Review of a minibinder against a Corynebacterium ferric siderophore reductase domain protein

The starting design was a helical, 79-residue minibinder that lay against the mostly helical surface of its target, a ferric siderophore reductase C-terminal domain-containing protein from Corynebacterium.

Target sequence: MSLPWASLVADSPRFEQFVFGGSEVTGTDWVPESVRAGAEQFRLPERQLAQLWWYSFGNSVIAPAVHLMVGYEAIPSLDFSAGRVTREGFWCGFHTEQSAESAKAAGAELAESVAPLIDVLGSTFELRPAPLWALTADALRQSALEAGNENFDPVLGVEVARDLIAGLGKGAEVDFSAVVDGEIMAFDPSLGDGCFVFARRMSCCMVYRSPGSGLCTSCPKRPDARREADMIALADSAY

Starting binder: NEYEFFLEKFREGKFSYKDVIYMLETLSDEELKEFLNSLSKEEFEKLIEILIFKNQALEYVEFFNDEQKEQFLDFITDF

Modelled complex:
């Protein structure tokens, strides 16, 4: 069966240029030129511009494919050699007619596909690989959860996120939280489609609000109570 | 004085995500830079959380001032 890229783009026109646009690239020699094409627009030192480029890559290459997995019951292959990676200046895209057997398989394909790109970013712009792998994992998780919440299937969003990360084999472990009727709690599949799910890279003490005092002060990234209230408000406005 | 009203409601947390995005889309480039420059560091962090959540941050990064670009990049690369 052909993959439903046209349906995705019809529902989410922001993806059109990423799925159907640009000019095909192969190998890795194009990457530094693509990064540098953003210099005038973003006015960043090259190292930071490369970080932004990798964040952009997640939004433009990875996110549309993950949206197919959650919202359209289709699992595109993330083997770049079996598809088309594209470029238009700083901006990248991806299209394929090949399917993966599972989200876990697609995650493993993605790991193989992005490793040489991460290597070029590291060697050219002096970026460490671990933060770039973490950004890749973040793109997978955030896209799956976004698609799940938008399609009123947060359970599937979490399942796809977990499978993709298991296949990728990189990135920090996270816990999933849900907003249900204005309350934050740990995600559980029994919550069904009546919840809004988000994820954080946090210790166990950051997953739940502590009564009266908040979270452990030793946590490397302590969530702000204001940020949690903002997430609840955002979840309410999404529906 | 529409921008003062928008700023007031944004700071109060009374705008929905859709209202924030809609208002940003109606601003000219100059108005957008002025709006962004009026935000505190805390208010800017709230804005970028909304933009990242809706996968729209990249449309606005070129209008961030230097401190905001650093704050944004630190936020997305904080691992």
């Amino acid at each position: 069966m052909s993959l439903p890229w046209a349906s995705l783009v019809a529902d989410s026109p922001r993806f059109e240029q990423f799925v159907f646009g640009g000019s095909e690239v192969t190998g890795t020699d194009w990457v530094p030129e693509s990064v540098r094409a953003g210099a005038e627009q973003f006015r960043l030192p090259e190292r930071q511009l490369a970080q932004l480029w990798w964040y952009s890559f997640g939004n433009s290459v990875i996110a549309p494919a993950v949206h197919l997995m959650v919202g359209y019951e289709a699992i595109p292959s993330l083997d770049f050699s079996a598809g088309r990676v594209t470029r238009e200046g700083f901006w990248c895209g991806f299209h394929t007619e090949q399917s993966a057997e599972s989200a876990k398989a697609a995650g493993a394909e993605l790991a193989e596909s992005v490793a040489p790109l991460i290597d070029v970013l590291g060697s050219t712009f002096e970026l460490r690989p671990a933060p770039l792998w973490a950004l890749t994992a973040d793109a997978l998780r955030q896209s799956a959860l976004e698609a799940g919440n938008e399609n009123f299937d947060p359970v599937l969003g979490v399942e796809v996120a977990r499978d993709l990360i298991a296949g990728l084999g990189k990135g920090a472990e996270v816990d999933f939280s849900a907003v249900v009727d204005g309350e934050i709690m740990a995600f559980d599949p029994s919550l069904g489609d009546g919840c809004f799910v988000f994820a954080r890279r946090m210790s166990c003490c950051m997953v739940y609000r502590s009564p009266g005092s908040g979270l452990c002060t030793s946590c490397p990234k302590r969530p702000d109570a204001r940020r949690e209230a903002d997430m609840i408000a955002l979840a309410d406005s999404a529906y | 004085n529409e921008y003062e009203f928008f700023l007031e409601k944004f700071r109060e947390g009374k705008f929905s995500y859709k209202d924030v995005i809609y208002m940003l889309e109606t601003l000219s480039d100059e108005e957008l830079k002025e709006f962004l420059n009026s935000l505190s560091k805390e208010e800017f962090e709230k804005l970028i959380e909304i933009l990242i959540f809706k996968n729209q941050a990249l449309e606005y990064v070129e209008f961030f001032n230097d401190e905001q670009k650093e704050q944004f990049l630190d936020f997305i690369t904080d691992f």

Binder Leu58, Val61, Phe72, Leu73 and Ile76 covered a largely hydrophobic patch around target Phe42, Leu52, Tyr55 and Trp91, while binder Tyr17 and Phe53 rested on target Leu234. All structures and binding effects here were computed, not measured, and may be mistaken.

The first step changed isoleucine 52 to valine in helix 4, where the isoleucine grazed target Tyr55 and Gln142. I read the prediction as a non-event for binding, and the start remained the working design. Val52 hydrogen-bonded to target Gln142 through its backbone, and the lost methyl group probably contributed little.

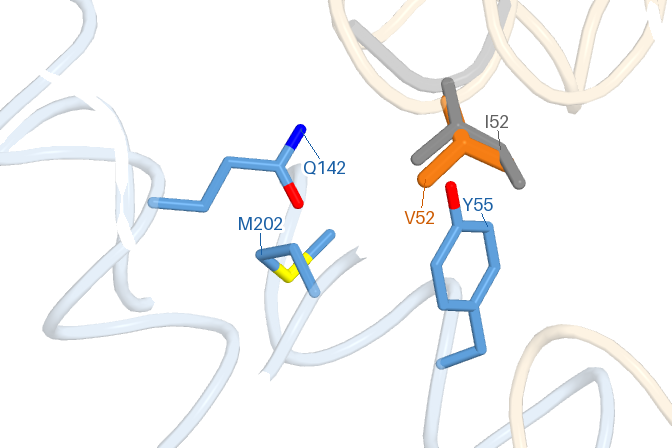
Isoleucine 52 to valine near target Tyr55 and Gln142, with the old side chain gray, the new one orange and target residues blue. Throughout, dashed lines are the polar contacts of just the one model drawn; only those that persist from model to model count as bonds in the text.

The next step paired lysine 69 to tryptophan with aspartate 78 to glutamate. Lys69 hydrogen-bonded to the backbone of target Phe42 and touched target Leu44, while the Asp78 backbone bonded to target Arg201. The target was predicted to be held far more weakly, and the pair was dropped. No reliable placement emerged, so contacts could not show which substitution was responsible.

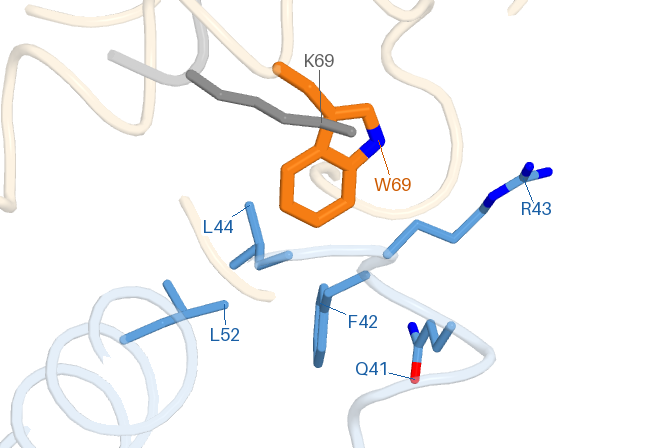
Lysine 69 to tryptophan near target Phe42 and Leu44.

Lysine 18 to arginine altered a helix 2 residue that brushed target Ser237. Predicted affinity hardly departed from the working design, so lysine stayed. Arg18 bonded to the backbone of that serine, perhaps too near solvent to add much.

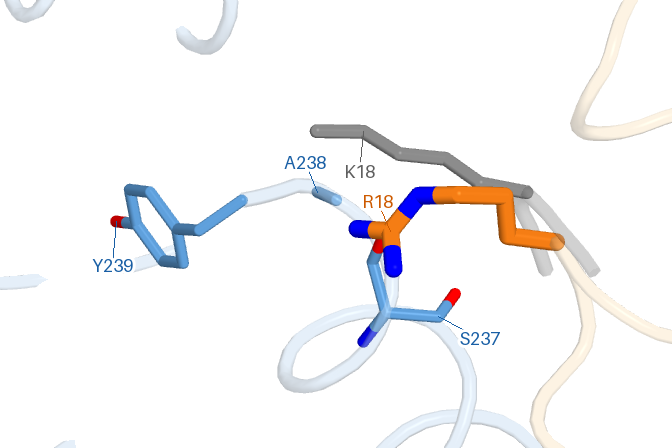
Lysine 18 to arginine near target Ser237.

Phenylalanine 79 to leucine changed the binder's terminal residue, which lay against target Ala134, Leu135 and Arg201. Computed binding was essentially unaltered, and phenylalanine stayed. Leu79 kept only the arginine contact, suggesting that the ring's wider coverage was dispensable.

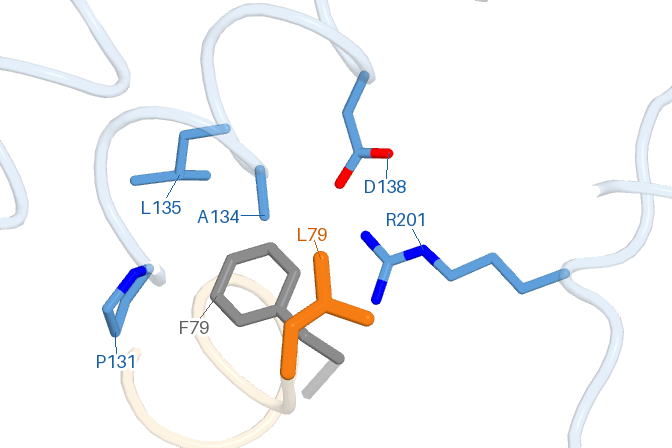
Phenylalanine 79 to leucine near target Ala134, Leu135 and Arg201.

Lysine 54 to arginine came with leucine 73 to glycine. Lys54 skimmed target Glu146, and Leu73 nestled against target Leu44, Gln48 and Leu52. Modelled binding deteriorated sharply, and neither was kept. The complex had no dependable arrangement. Glycine removes hydrophobic packing and can loosen a helix, making it the likelier cause, though it was never tested alone.

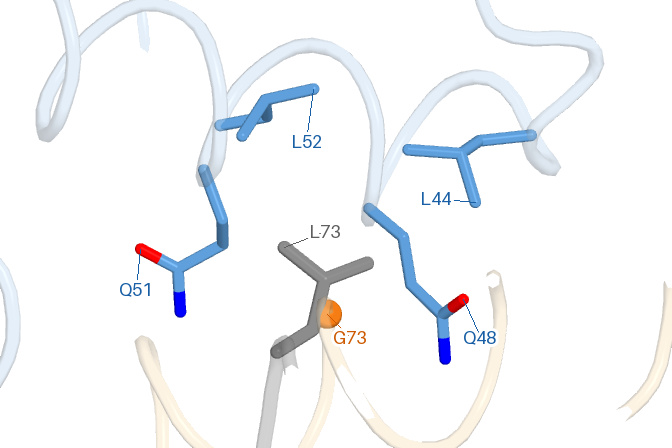
Leucine 73 to glycine near target Leu44, Gln48 and Leu52.

Leucine 58 to isoleucine reshaped a helix 5 side chain seated among target Leu52, Tyr55, Ser56, Asn59 and Trp91. The variant was predicted to be on par with the working design and was set aside. Ile58 gained target Phe42 but left target Tyr55 and Asn59, and the binder shifted, losing hydrogen bonds from its Asn55 and Asp78. The patch apparently tolerated another aliphatic residue of equal size.

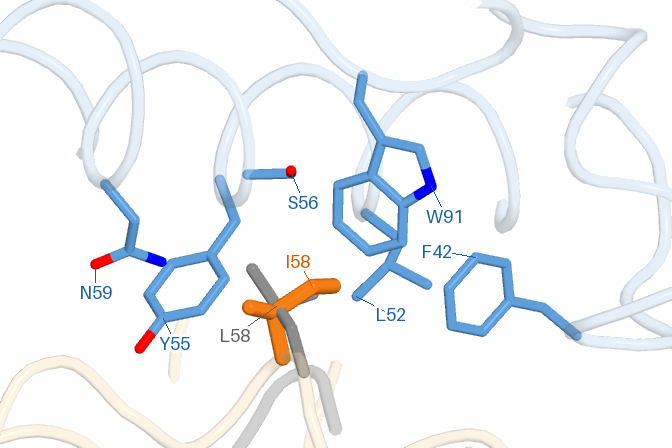
Leucine 58 to isoleucine among target Phe42, Leu52, Tyr55 and Trp91.

Glutamate 42 to asparagine accompanied glutamate 62 to aspartate. Glu42 had no lasting partner, while Glu62 touched target Gln41 and Phe42 and hydrogen-bonded to the former. The prediction amounted to a loss for binding, and both were discarded. Asn42 remained unengaged and Asp62 kept the same partners, but the binder moved and its Asp78 lost the bond to target Arg201. The shorter acid may have pulled the binder out of position, although neither substitution was isolated.

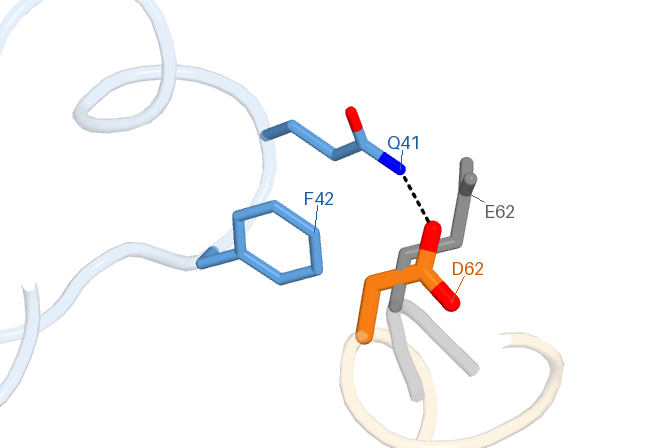
Glutamate 62 to aspartate near target Gln41 and Phe42.

Asparagine 55 to glutamine was combined with phenylalanine 75 to tyrosine. Asn55, in a binder loop, hydrogen-bonded to target Asn59, and Phe75 in helix 6 made no persistent contact. With both adopted, the target was expected to be held more tightly, and this became the working design. Gln55 lay against target Gln142 and Ser143, bonding to the serine, and the Tyr75 side chain bonded to target Arg227. The binder also shifted, giving its Lys54 salt bridges to target Glu146 and Glu150 and bringing its Gln56 against target Arg14. The longer amide and added hydroxyl plausibly reached new polar partners, but their shares could not be separated.

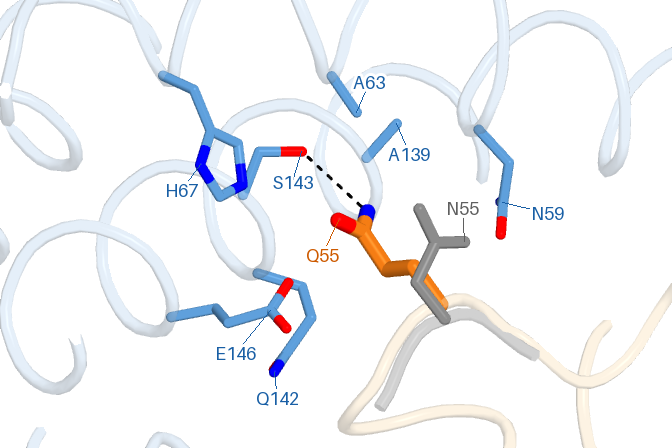
Asparagine 55 to glutamine near target Asn59, Gln142 and Ser143.

Isoleucine 52 to valine was retried on this background, where Ile52 still only grazed target Tyr55 and Gln142. Predicted affinity stayed about level, and isoleucine was retained. Valine touched the same pair just as lightly, consistent with a marginal position.

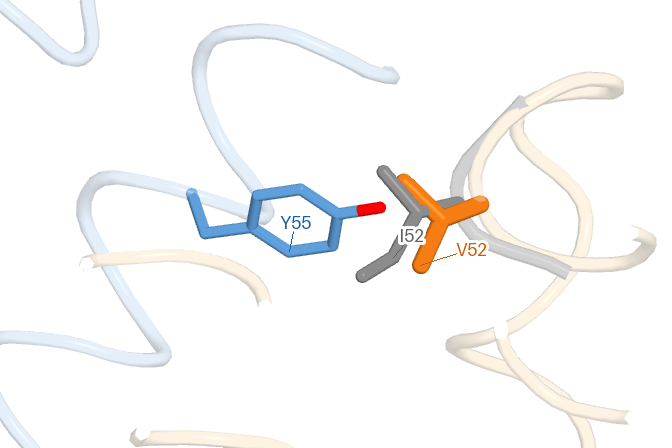
Isoleucine 52 to valine beside target Tyr55.

Leucine 58 to phenylalanine came with phenylalanine 72 to tryptophan. Both original residues touched target Tyr55, with Leu58 still in its seat by target Leu52 and Trp91. Computed binding was much weaker, and the pair was rejected. No trustworthy binding geometry was found. Enlarging two side chains on one patch may have crowded it, though either alone could have been responsible.

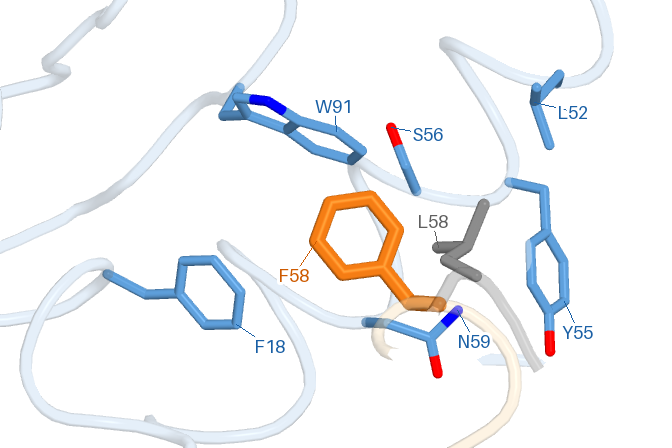
Leucine 58 to phenylalanine among target Leu52, Tyr55 and Trp91.

Lysine 69 to valine replaced the helix 6 residue that bonded to the backbone of target Phe42 and touched target Leu44. Modelled binding deteriorated, so lysine stayed. Val69 kept the leucine contact but lost the hydrogen bond, and binder Gln56, Leu73 and Phe79 lost some packing. The site probably favors a long side chain with a hydrogen-bond donor at its tip.

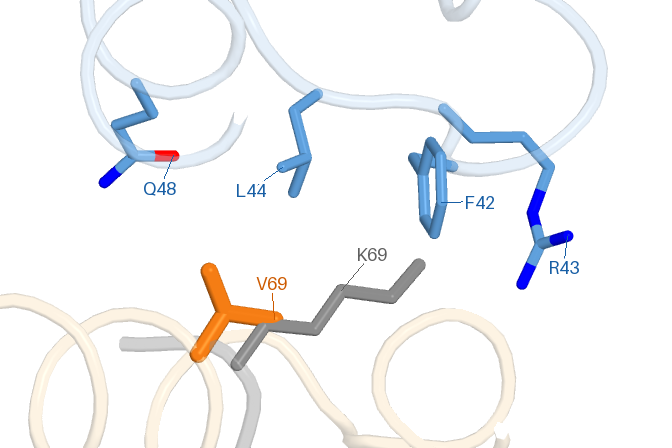
Lysine 69 to valine near target Phe42 and Leu44.

Isoleucine 76 to tyrosine changed another helix 6 residue, one resting on target Tyr55. The result was predicted to be far inferior to the working design and was not kept. Tyr76 touched target Tyr55 and Leu135, but the binder shifted, gaining contacts with target Cys216, Thr217 and Arg222 while its tail lost contacts with target Arg201 and Ala134. The larger ring seemingly forced a poorer overall fit.

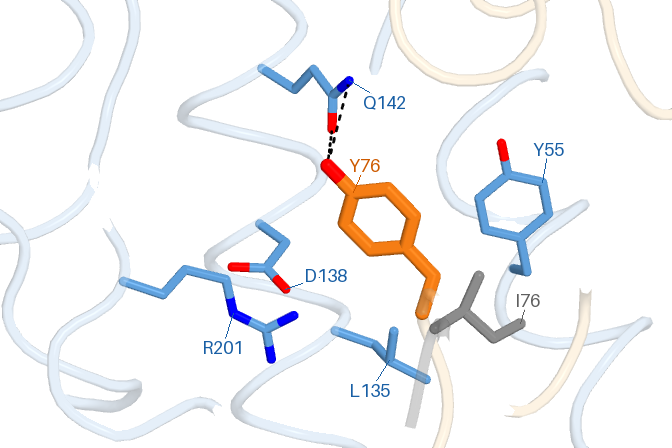
Isoleucine 76 to tyrosine near target Tyr55, Leu135 and Arg201.

Tyrosine 17 to leucine was paired with glutamate 45 to histidine. Tyr17 touched target Leu234 and bonded to the backbone of target Asp230, while Glu45 formed a salt bridge with target Arg226. I took the prediction as neutral for binding, and neither was carried forward. Leu17 lay against target Leu234 and Ser237, and His45 found no stable partner. The lost polar links may have been minor, or offset by the leucine's packing.

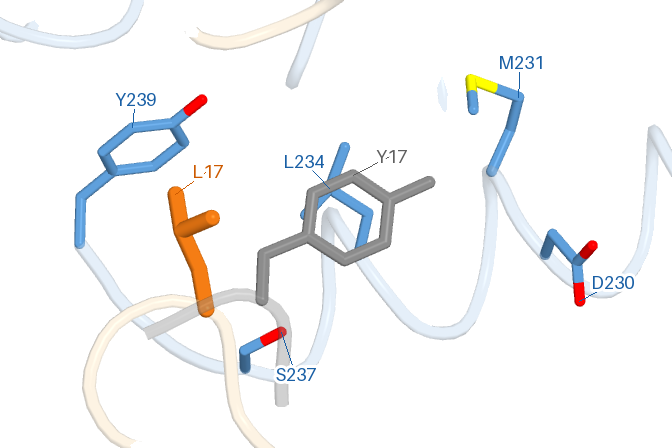
Tyrosine 17 to leucine near target Asp230, Leu234 and Ser237.

Glutamate 49 to glutamine neutralized a helix 4 acid lying close to the similarly charged target Asp230. The target was expected to be held about equally tightly, and glutamate stayed. Gln49 only brushed target Arg227 and Asp230, suggesting that any repulsion had cost little.

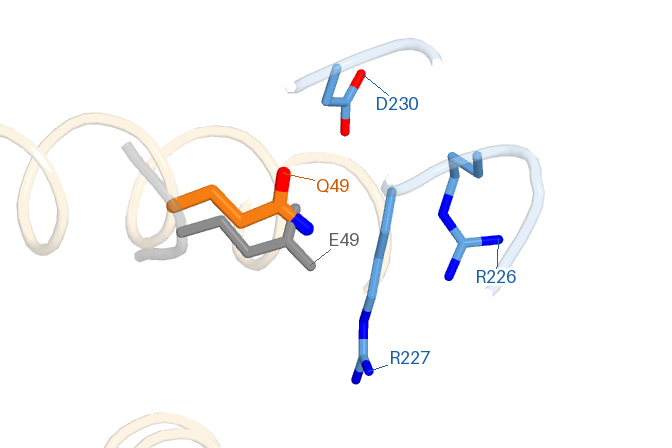
Glutamate 49 to glutamine near target Arg227 and Asp230.

Glutamate 49 to aspartate shortened the same acid beside target Asp230. Predicted affinity again showed no real departure, leaving the working design unchanged. Asp49 remained near that negative charge. Together, the two variants implied a permissive position.

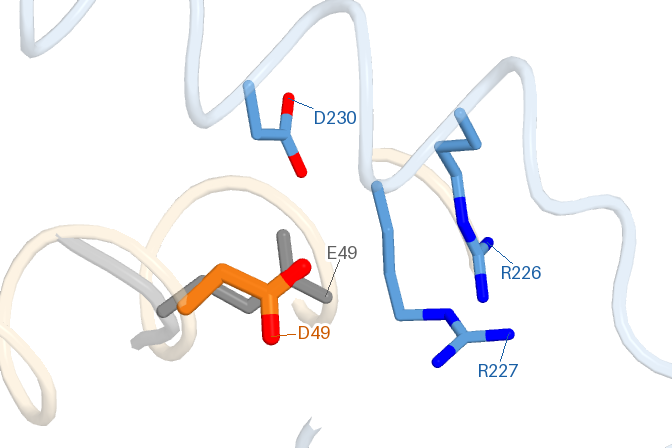
Glutamate 49 to aspartate near target Arg226, Arg227 and Asp230.

Phenylalanine 53 to tyrosine added a hydroxyl to a helix 4 residue that lay on target Phe196 and Leu234 and bonded through its backbone to target Gln142. Computed binding was tighter, and the substitution joined the working design. Tyr53 kept both hydrophobic contacts, touched target Glu146 and hydrogen-bonded to target Asn149, though the earlier backbone bond was gone. Binder Tyr17 and Lys54 gained backbone bonds to target Ser237 and Arg14, respectively. The hydroxyl likely found a polar partner without sacrificing the ring's packing.

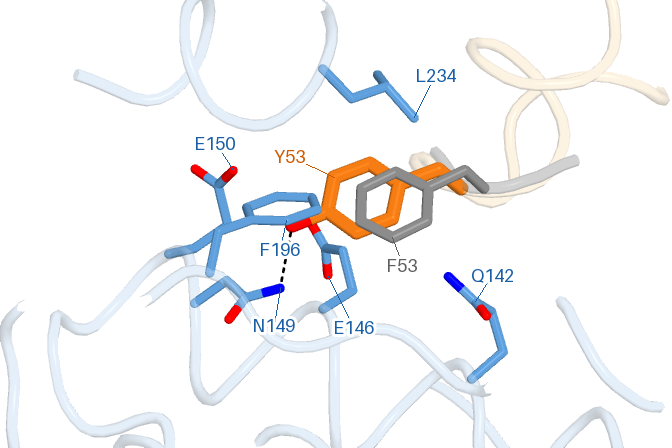
Phenylalanine 53 to tyrosine near target Glu146, Asn149, Phe196 and Leu234.

The best design overall carried phenylalanine 53 to tyrosine, asparagine 55 to glutamine and phenylalanine 75 to tyrosine. It was predicted to bind better than the start, with a confidently modelled interface.

Final binder: NEYEFFLEKFREGKFSYKDVIYMLETLSDEELKEFLNSLSKEEFEKLIEILIYKQQALEYVEFFNDEQKEQFLDYITDF

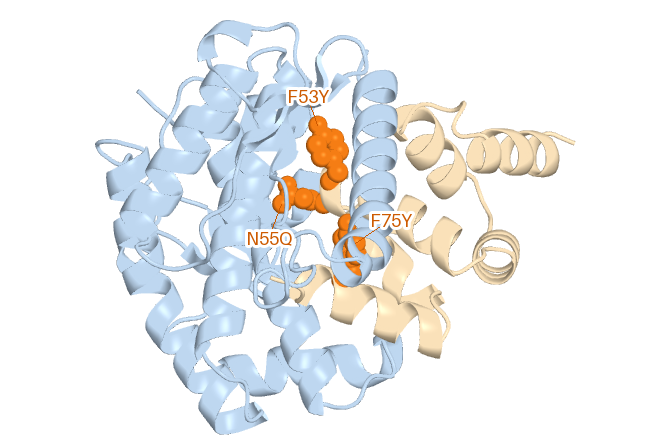
The whole final complex, with the target pale blue, the binder pale orange and side chains that differ from the start as orange spheres.

For this target, the predictions favored a closely fitted hydrophobic core with polar reach around it. The core used a leucine-sized aliphatic residue at binder position 58, alongside Val61, Phe72, Leu73 and Ile76, over target Leu52 and Tyr55. Around it, they favored binder Tyr53 spanning target Phe196 and Asn149, binder Lys69 reaching the backbone of target Phe42, and binder Gln55 and Tyr75, as a pair, bonding to target Ser143 and Arg227. Binder positions 17, 18, 45, 49, 52 and 79 tolerated what was tried. The predictions argued against tyrosine at 76 and valine at 69. Less certainly, since the evidence came from paired substitutions, they also discouraged larger rings at 58 and 72, tryptophan at 69, glycine at 73 and a shorter acid at 62.